# Substitutions in a minibinder against a DUF3303 domain-containing protein

The target is a DUF3303 domain-containing protein from Pseudomonadota.

Target sequence: MLFIVSWSISSANRNSAIERFLKTGGAPPTGVKMLGRWHAVGGASGFGVAEASDPAAIQKWVLEWSDLMTMEVQAALTDEQIAPLLAAAVGKQ

Starting binder sequence: LEALIELAREYLSKEDKRYFVKFVSSFDLESETFLGQAYLFLMYNIGGDEERAEKVAEVFEKAPEKELREALREAAEILYEELRRAQ

Structure prediction before any mutation:
């Protein structure tokens, strides 16, 4: 199951979040696989795409960072997964 | 690349080796962003002086991406076994 994970960091926590990120590589916990990660230019924010079979693993990741930043999580679909749903929605059933 | 494996083994502390193993094992090695994240990790945790920084930069600059991905995977496996035996 795929997830879009977004974060934002307040100015008060920026240095601490940067230091932890640089030290740890921002590695997620067991059960989460990072497929890619991108940082917004000019901002203390970014997003990544992660894979996990259990949303509890994603929640653990969010909690590990909740002392320093806000993380938002969205369930996501590939083109292959969403295509039949879109076709059905426009009356191709 | 044997040089990348030796840099990780020689210059990472035991704690940093644990972070390295966790990072490499939790990232899709075929991801477009993997090599950039690996470089950042190694530069921060190894490249504390000019000589070390130059060694890390040279390996990432000169090696083909496919070989870098394989070397990072191999380095993580070697370090995992080293850490396991030390426990």
């Amino acid at each position: 199951m795929l997830f879009i994970v977004s974060w934002s960091i307040s100015s008060a926590n920026r240095n601490s979040a940067i230091e932890r990120f640089l030290k740890t590589g921002g590695a997620p916990p067991t059960g989460v696989k990072m497929l890619g990660r991108w940082h917004a230019v000019g901002g203390a924010s970014g997003f990544g795409v992660a894979e996990a079979s259990d949303p509890a693993a994603i929640q653990k990741w969010v909690l590990e960072w909740s002392d320093l930043m806000t993380m938002e999580v969205q369930a996501a679909l590939t083109d292959e997964q969403i295509a039949p749903l879109l076709a059905a929605a426009v009356g191709k059933q | 690349l044997e040089a990348l494996i030796e840099l990780a083994r020689e210059y990472l502390s035991k704690e940093d080796k644990r972070y390295f193993v966790k990072f490499v094992s939790s990232f899709d090695l075929e991801s477009e962003t993997f090599l950039g994240q690996a470089y950042l990790f190694l530069m921060y945790n190894i490249g504390g002086d000019e000589e070390r920084a130059e060694k890390v930069a040279e390996v990432f600059e000169k090696a083909p991406e496919k070989e870098l991905r394989e070397a990072l995977r191999e380095a993580a496996e070697i370090l995992y076994e080293e850490l396991r035996r030390a426990q």

All structures and effects on binding described here come from computational prediction, and none has been measured.

## 1. Thr33Tyr

With Thr33Tyr, in the binder's third helix, predicted binding suffers. A small polar side chain becomes a large aromatic one, but neither the starting design nor the variant can be placed reliably on the target, so contacts cannot explain the loss. The starting design remains the parent, the best design so far and the basis of the next variant.

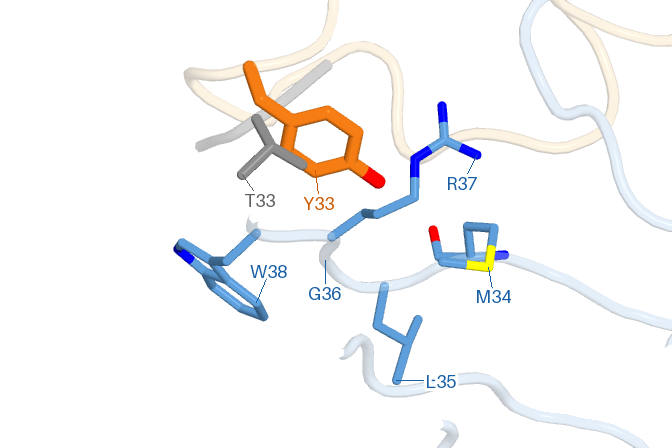
Thr33Tyr, with the old side chain in gray, the new one in orange and target residues Met34 to Trp38 in blue. The close-ups each come from a single predicted structure, whose polar contacts are dashed; only those that persist from model to model count as bonds in the text.

## 2. Phe41Ser

The model suggests that Phe41Ser leaves affinity for the target lower than before. The third helix loses an aromatic ring, and perhaps useful hydrophobic surface with it, although the binding mode is uncertain both before and after. Phe41 stays in the binder.

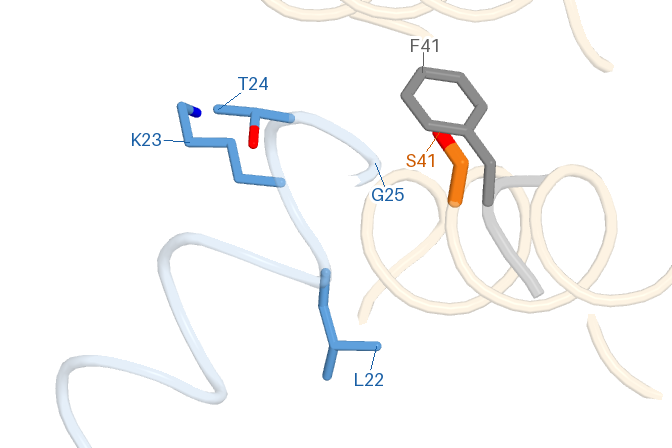
Phe41Ser beside target Leu22, Lys23, Thr24 and Gly25.

## 3. Tyr19Leu

Following Tyr19Leu, in the second helix, the binder is expected to bind more weakly. Leucine is hydrophobic but lacks tyrosine's ring and hydroxyl. With no dependable model of either complex, the loss cannot be traced to a contact. The parent is unchanged.

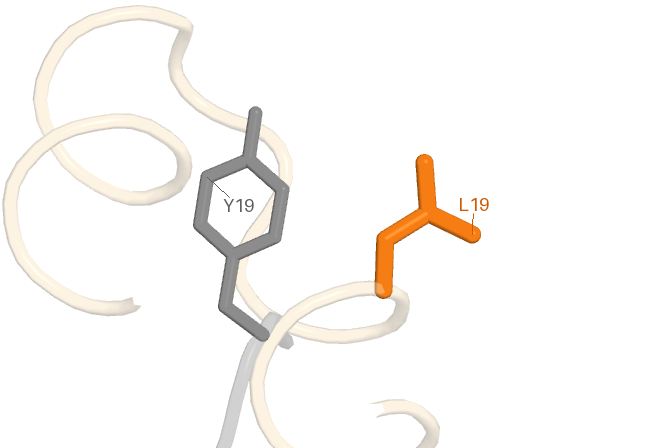
Tyr19Leu, with the parent laid onto the variant's pose and no target residue near enough to draw.

## 4. Lys22Ile and Asn45Leu

Lys22Ile with Asn45Leu likely makes a poorer binder than the parent, according to the prediction. Polar side chains on the second and third helices become hydrophobic, yet the binder still finds no well-defined position on the target. The two effects cannot be separated, and neither substitution is kept.

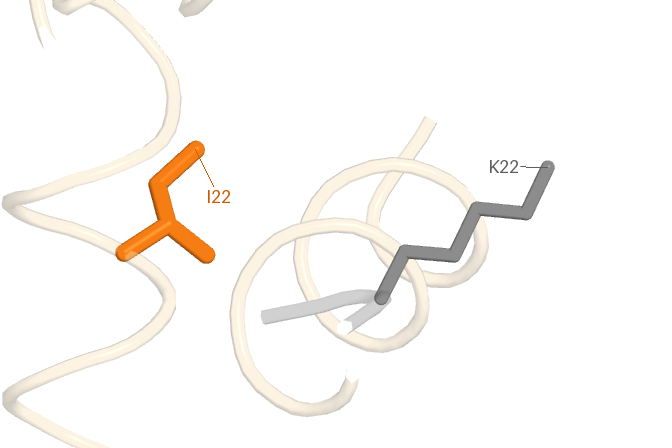
Lys22Ile, with the parent superimposed on the variant's pose and no target residue within drawing range.

## 5. Ser26Tyr and Gln37Tyr

With Ser26Tyr and Gln37Tyr together, modelled binding suffers. The binder's second and third helices each gain a bulky ring, but its placement remains unresolved and offers no structural explanation. Both substitutions are discarded.

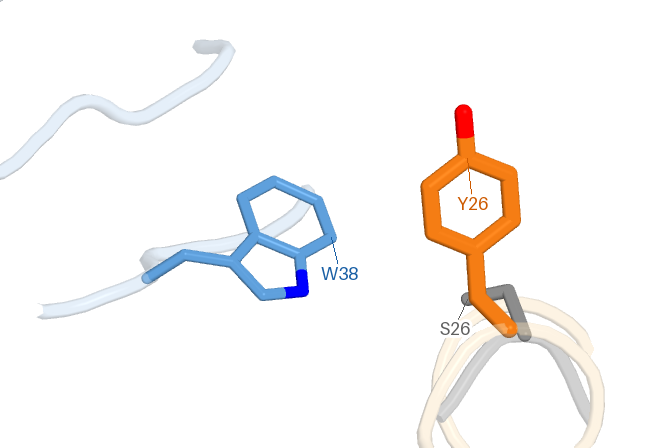
Ser26Tyr near target Trp38, with the parent laid onto the variant's pose.

## 6. Thr33Asn

The model suggests that Thr33Asn leaves affinity about where it was. Contacts can now be assigned: binder Asn33 rests against target Gly36 and hydrogen bonds to the backbone of target Arg37. A compact polar side chain plausibly suits the backbone of this target strand, but it brings no clear advantage over threonine, and the starting design remains the parent.

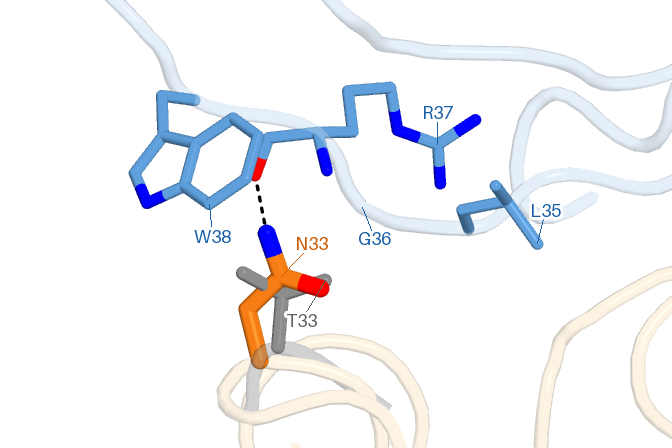
Thr33Asn alongside target Leu35, Gly36, Arg37 and Trp38.

## 7. Phe27Tyr

Following Phe27Tyr, the binder is predicted to bind far more strongly. Whereas the parent has no settled binding mode, the variant docks with its Tyr27, in the loop between the second and third helices, against target Met34.

Aromatic rings pair well with methionine's flexible, sulfur-containing side chain, but phenylalanine already offers a ring, so this contact alone does not explain the gain. The added hydroxyl may favor one arrangement of the loop by making the ring's tip more compatible with water or polar groups. This variant becomes the parent.

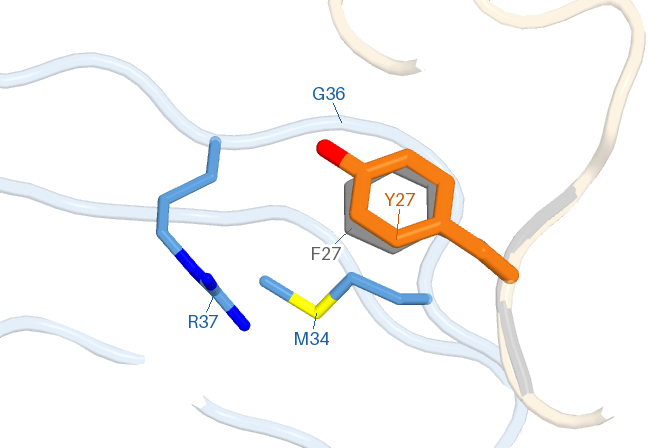
Phe27Tyr with target Met34, Gly36 and Arg37.

## 8. Gln37Ser and Pro64Ser

Gln37Ser with Pro64Ser yields what is likely, by prediction, a better binder than the parent. Binder Gln37 lies against target Phe21 and hydrogen bonds to target Arg37, whereas the shorter serine only grazes that arginine. Binder position 64, in a loop, has no consistent contact with the target as either residue.

Losing contacts does not account for an improvement. A smaller residue at 37 might ease crowding, or removing the proline might relax the binder's fold, but neither change is tested alone. Both are carried forward.

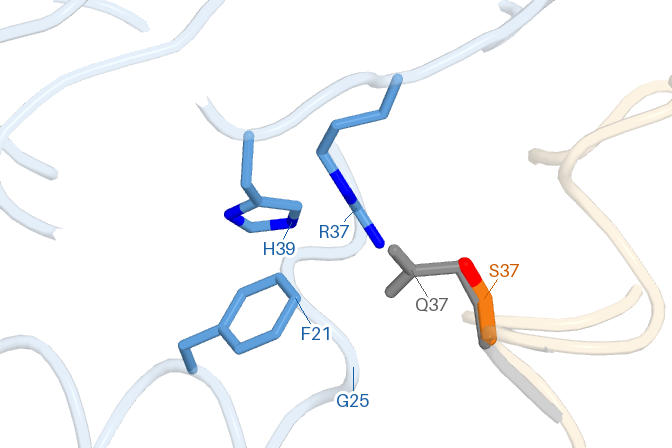
Gln37Ser among target Phe21, Gly25, Arg37 and His39.

## 9. Tyr19Gln and Phe23Leu

When Tyr19Gln is combined with Phe23Leu, predicted binding suffers greatly. In the parent's second helix, Tyr19 covers target Lys23 and Thr24, while Phe23 lies over target Gly25. Glutamine keeps only the Thr24 contact, and leucine still reaches Gly25.

The binder also shifts on the target. Its Lys22 leaves target Ala27, its Ser31 loses a hydrogen bond to the backbone of target Leu35, and its Thr33 separates from target Trp38. One or both rings may therefore help to orient the whole interface. The parent is retained.

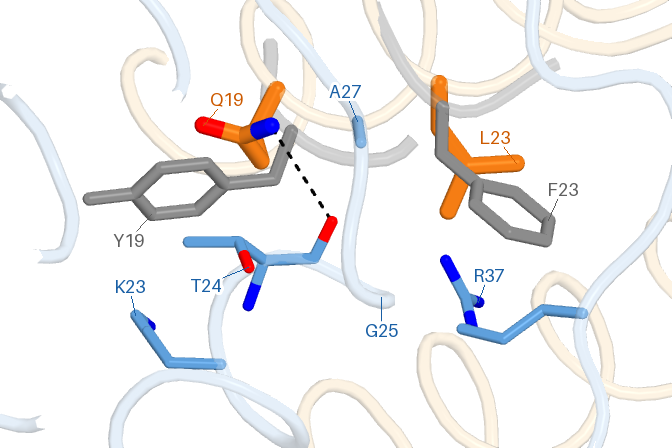
Tyr19Gln and Phe23Leu with target Lys23, Thr24, Gly25, Ala27 and Arg37.

## 10. Lys22Asn

The model indicates that Lys22Asn leaves affinity roughly unchanged. The long lysine side chain on the binder's second helix leans on Ala27 in a target loop, which asparagine scarcely reaches. That contact appears to contribute little, and the substitution is not adopted.

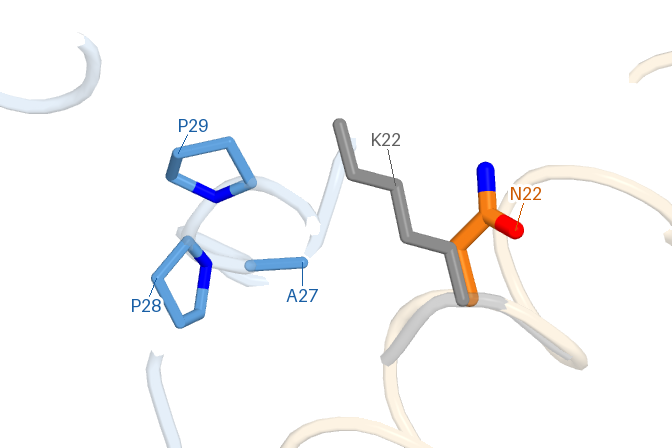
Lys22Asn near target Ala27, Pro28 and Pro29.

## 11. Phe23Leu and Asp28Asn

Following Phe23Leu and Asp28Asn, the binder is expected to bind much more weakly. Local contacts survive: binder Leu23 meets target Gly25, and Asn28 in the binder's loop, like the aspartate, contacts target Leu35 and forms a main-chain hydrogen bond with target Met34.

Elsewhere, binder Tyr27 gains hydrogen bonds to the backbones of target Gly25 and Gly26 and touches target Ala27, while binder Lys22, Ser31 and Thr33 lose the same contacts as in variant 9. This repetition casts suspicion on the shared Phe23Leu, since a flat ring may cover glycine better than a branched side chain does. The lost charge at position 28 could also matter, and neither substitution is kept.

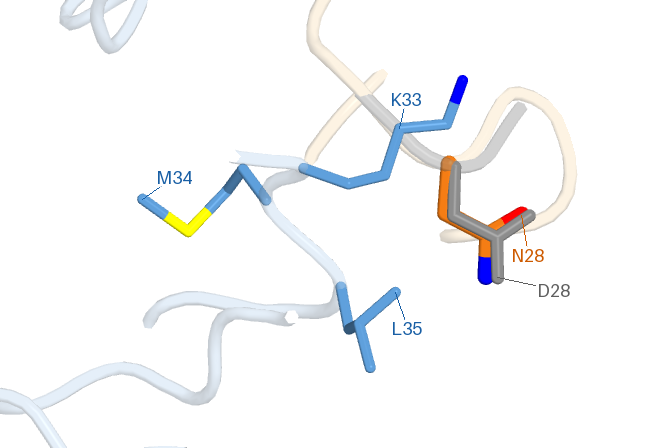
Asp28Asn beside target Lys33, Met34 and Leu35.

## 12. Ser37Asp and Phe41Tyr

Ser37Asp and Phe41Tyr leave the binder likely on par with the parent in computed affinity. Binder Asp37 forms a salt bridge with target Arg37, which serine only brushes. The ring at binder position 41 keeps its contact with target Thr24 but loses target Lys23. Binder Thr33 and Leu40 also gain contacts with target Arg37 and Phe21, respectively.

Gains and losses may cancel, or the salt bridge may merely repay the cost of stripping water from two charges. The parent stays as it is.

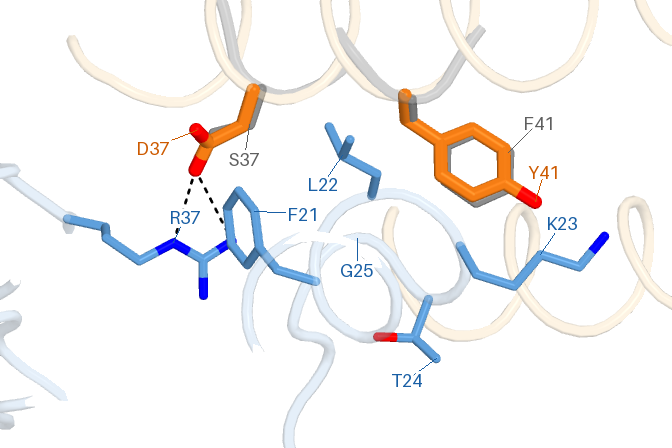
Ser37Asp and Phe41Tyr with target residues Phe21 to Gly25 and Arg37.

## 13. Leu40Phe

With Leu40Phe, predicted binding declines. Leu40, on the binder's third helix, makes a hydrophobic contact with Leu22 on a target helix, whereas phenylalanine finds no lasting partner. The larger, rigid ring probably fits this spot poorly despite being hydrophobic. Leucine is retained.

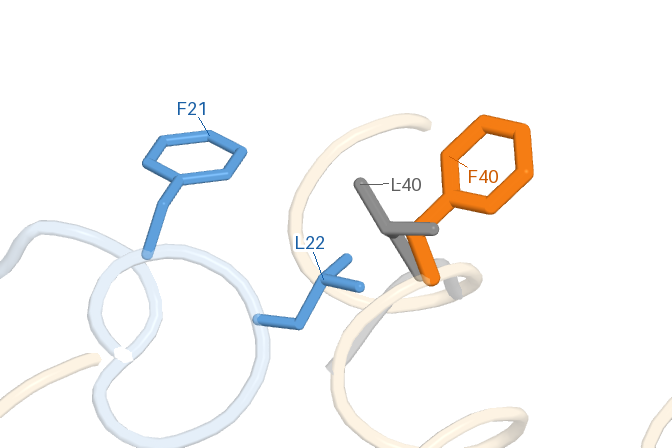
Leu40Phe near target Phe21 and Leu22.

## 14. Glu2Ser and Asn45His

The model suggests that Glu2Ser with Asn45His leaves affinity higher than before. Binder Asn45, in the third helix, hydrogen bonds to target Lys23 and to the backbone of target Leu22. Histidine instead bonds to the backbone of that lysine and also rests against the residue. Nearby, binder Phe41 exchanges its contact with target Lys23 for one with target Gly25.

Histidine offers both a flat surface and hydrogen-bonding nitrogens, which may suit the end of this target helix. Position 2, in the binder's first helix, makes no persistent target contact before or after, but removing its charge could still contribute. Both substitutions pass into the new parent.

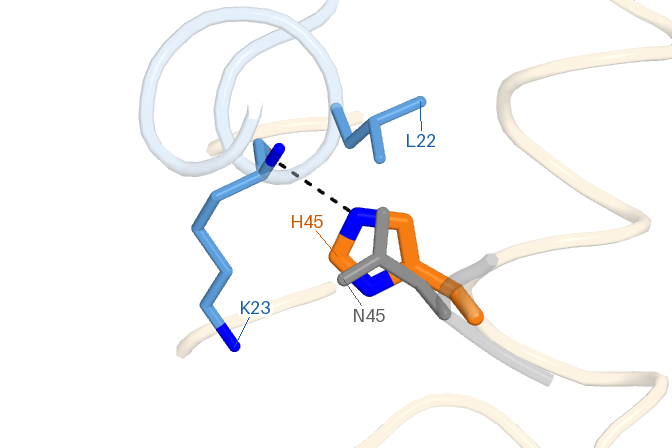
Asn45His beside target Leu22 and Lys23.

## 15. Tyr19Gln

Following Tyr19Gln alone, the binder is predicted to bind far more weakly. The parent's Tyr19 lies across target Lys23 and Thr24, and with glutamine the complex is no longer reliably defined. This substitution is thus damaging even without Phe23Leu, its partner in variant 9. Since leucine also fares worse here in the starting design, the broad ring probably matters, perhaps as a platform for the lysine's aliphatic stem. Tyrosine is kept.

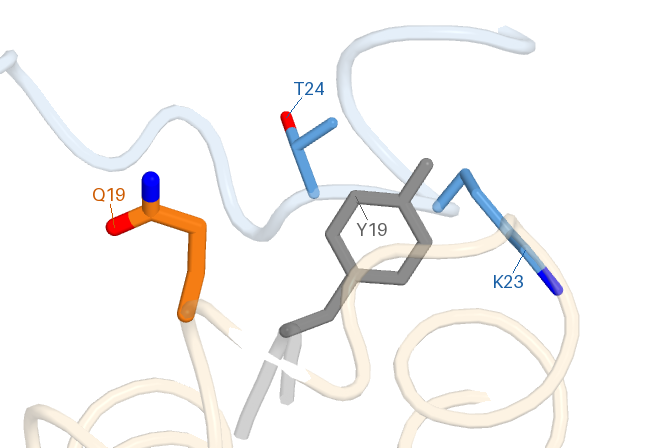
Tyr19Gln near target Lys23 and Thr24, with the variant laid onto the parent's pose.

## 16. Tyr27Pro and His45Ala

Tyr27Pro with His45Ala is expected to give a much poorer binder than the parent. The substitutions remove the rings that meet target Met34 and Lys23, respectively, and the variant has no trustworthy docked position. Proline may also distort the binder's loop where it pairs with the target's backbone, while alanine cannot replace histidine's side-chain hydrogen bond. The share of each is unknown, and both are discarded.

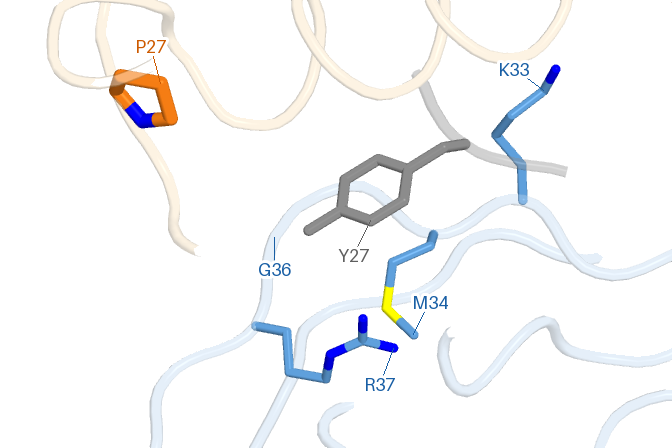
Tyr27Pro with target Lys33, Met34, Gly36 and Arg37, the variant superimposed on the parent's pose.

## 17. Thr33Arg and Phe41Leu

With Thr33Arg and Phe41Leu, modelled binding suffers severely. In the parent, Thr33 nestles against target Gly36 and Trp38 and hydrogen bonds to the backbone of target Arg37, while binder Phe41 covers target Thr24 and Gly25. The variant cannot be placed with confidence.

Arginine may be too long for the site and unfavorably charged beside the target's own arginine, and leucine may be a poor substitute for a flat ring. Both readings agree with earlier variants at these positions, but this pair cannot distinguish them. The parent is unchanged.

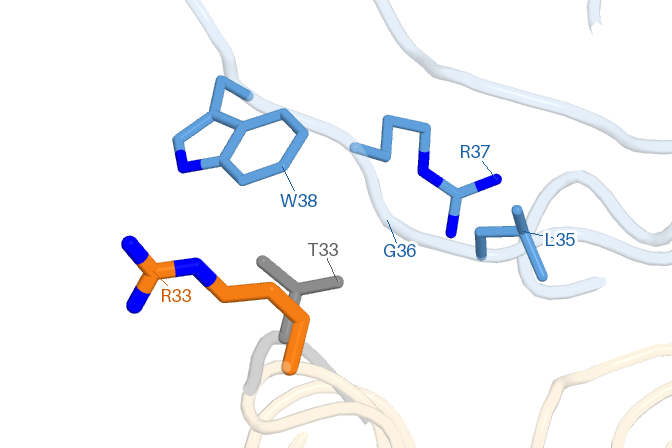
Thr33Arg alongside target Leu35, Gly36, Arg37 and Trp38.

## 18. Ser25Glu and Leu40Met

The model suggests that Ser25Glu with Leu40Met leaves affinity about where it was. Binder position 25, in the second helix, hydrogen bonds to target Lys33 through its backbone, which glutamate does as serine did. Binder Met40 preserves the contact with target Leu22 and also reaches target Phe21. Its flexible chain apparently fits where phenylalanine does not, but the pair offers no clear gain and is not carried forward.

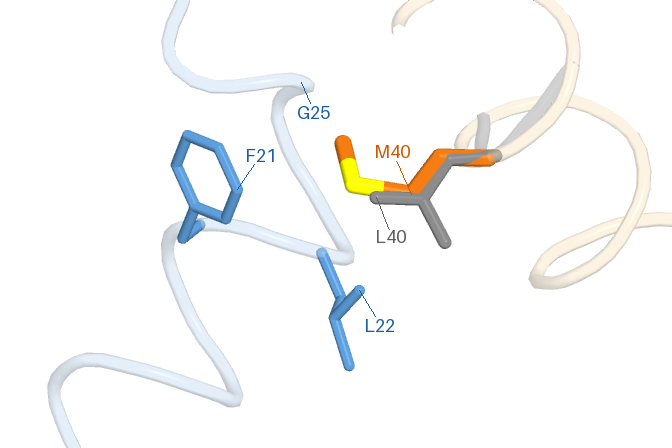
Leu40Met with target Phe21, Leu22 and Gly25.

## The final design and what the target favors

The best design overall is variant 14, which carries Glu2Ser, Phe27Tyr, Gln37Ser, Asn45His and Pro64Ser. It is predicted to bind far better than the starting design, and its interface is modelled with confidence.

Final binder sequence: LSALIELAREYLSKEDKRYFVKFVSSYDLESETFLGSAYLFLMYHIGGDEERAEKVAEVFEKASEKELREALREAAEILYEELRRAQ

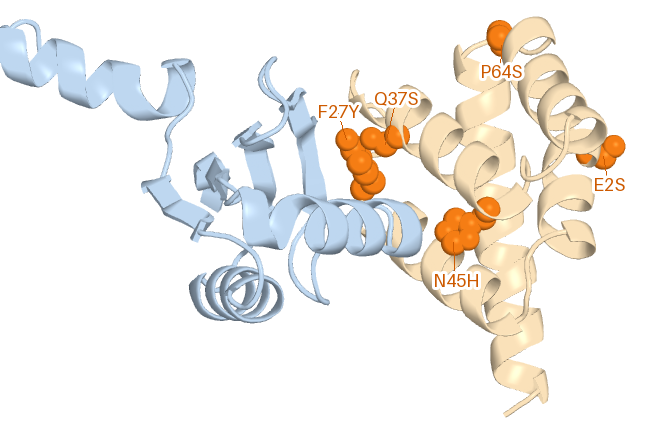
The final complex, with the target in pale blue, the binder in pale orange and side chains that differ from the start as orange spheres.

The predictions favor a binder that engages two neighboring surfaces. The first is the target strand from Lys33 to Trp38. Binder Ser26 and Asp28 pair their backbones with target Met34, while binder Ser25, Ser31 and Thr33 add hydrogen bonds along the strand. Tyrosine is favored at binder position 27, the only substitution shown to bring a large predicted gain by itself. Position 33 of the binder suits a compact polar residue such as threonine or asparagine.

The second surface is the target's helix end and adjoining loop, from Phe21 to Gly25, where the predictions favor rings. Binder Tyr19 has the most direct support, and it is joined by Phe23, Phe41, Tyr44 and His45, with binder Asp16 forming a salt bridge to target Lys23. The roles of Asp16 and Tyr44 rest on modelled contacts alone. Binder position 40 suits leucine or methionine, and position 37 accommodates a short polar residue, although the evidence for Met40, Ser37 and His45 comes from paired substitutions.

The predictions disfavor replacing binder Tyr19 with leucine or glutamine, removing the ring at binder position 41, and placing a large aromatic residue at 33 or 40. Paired variants also caution against leucine at binder position 23, proline at 27 and arginine at 33. Added contacts, even a salt bridge, do not necessarily raise predicted affinity, and the favored designs preserve both the aromatic packing on the target's helix end and the hydrogen bonds along its strand.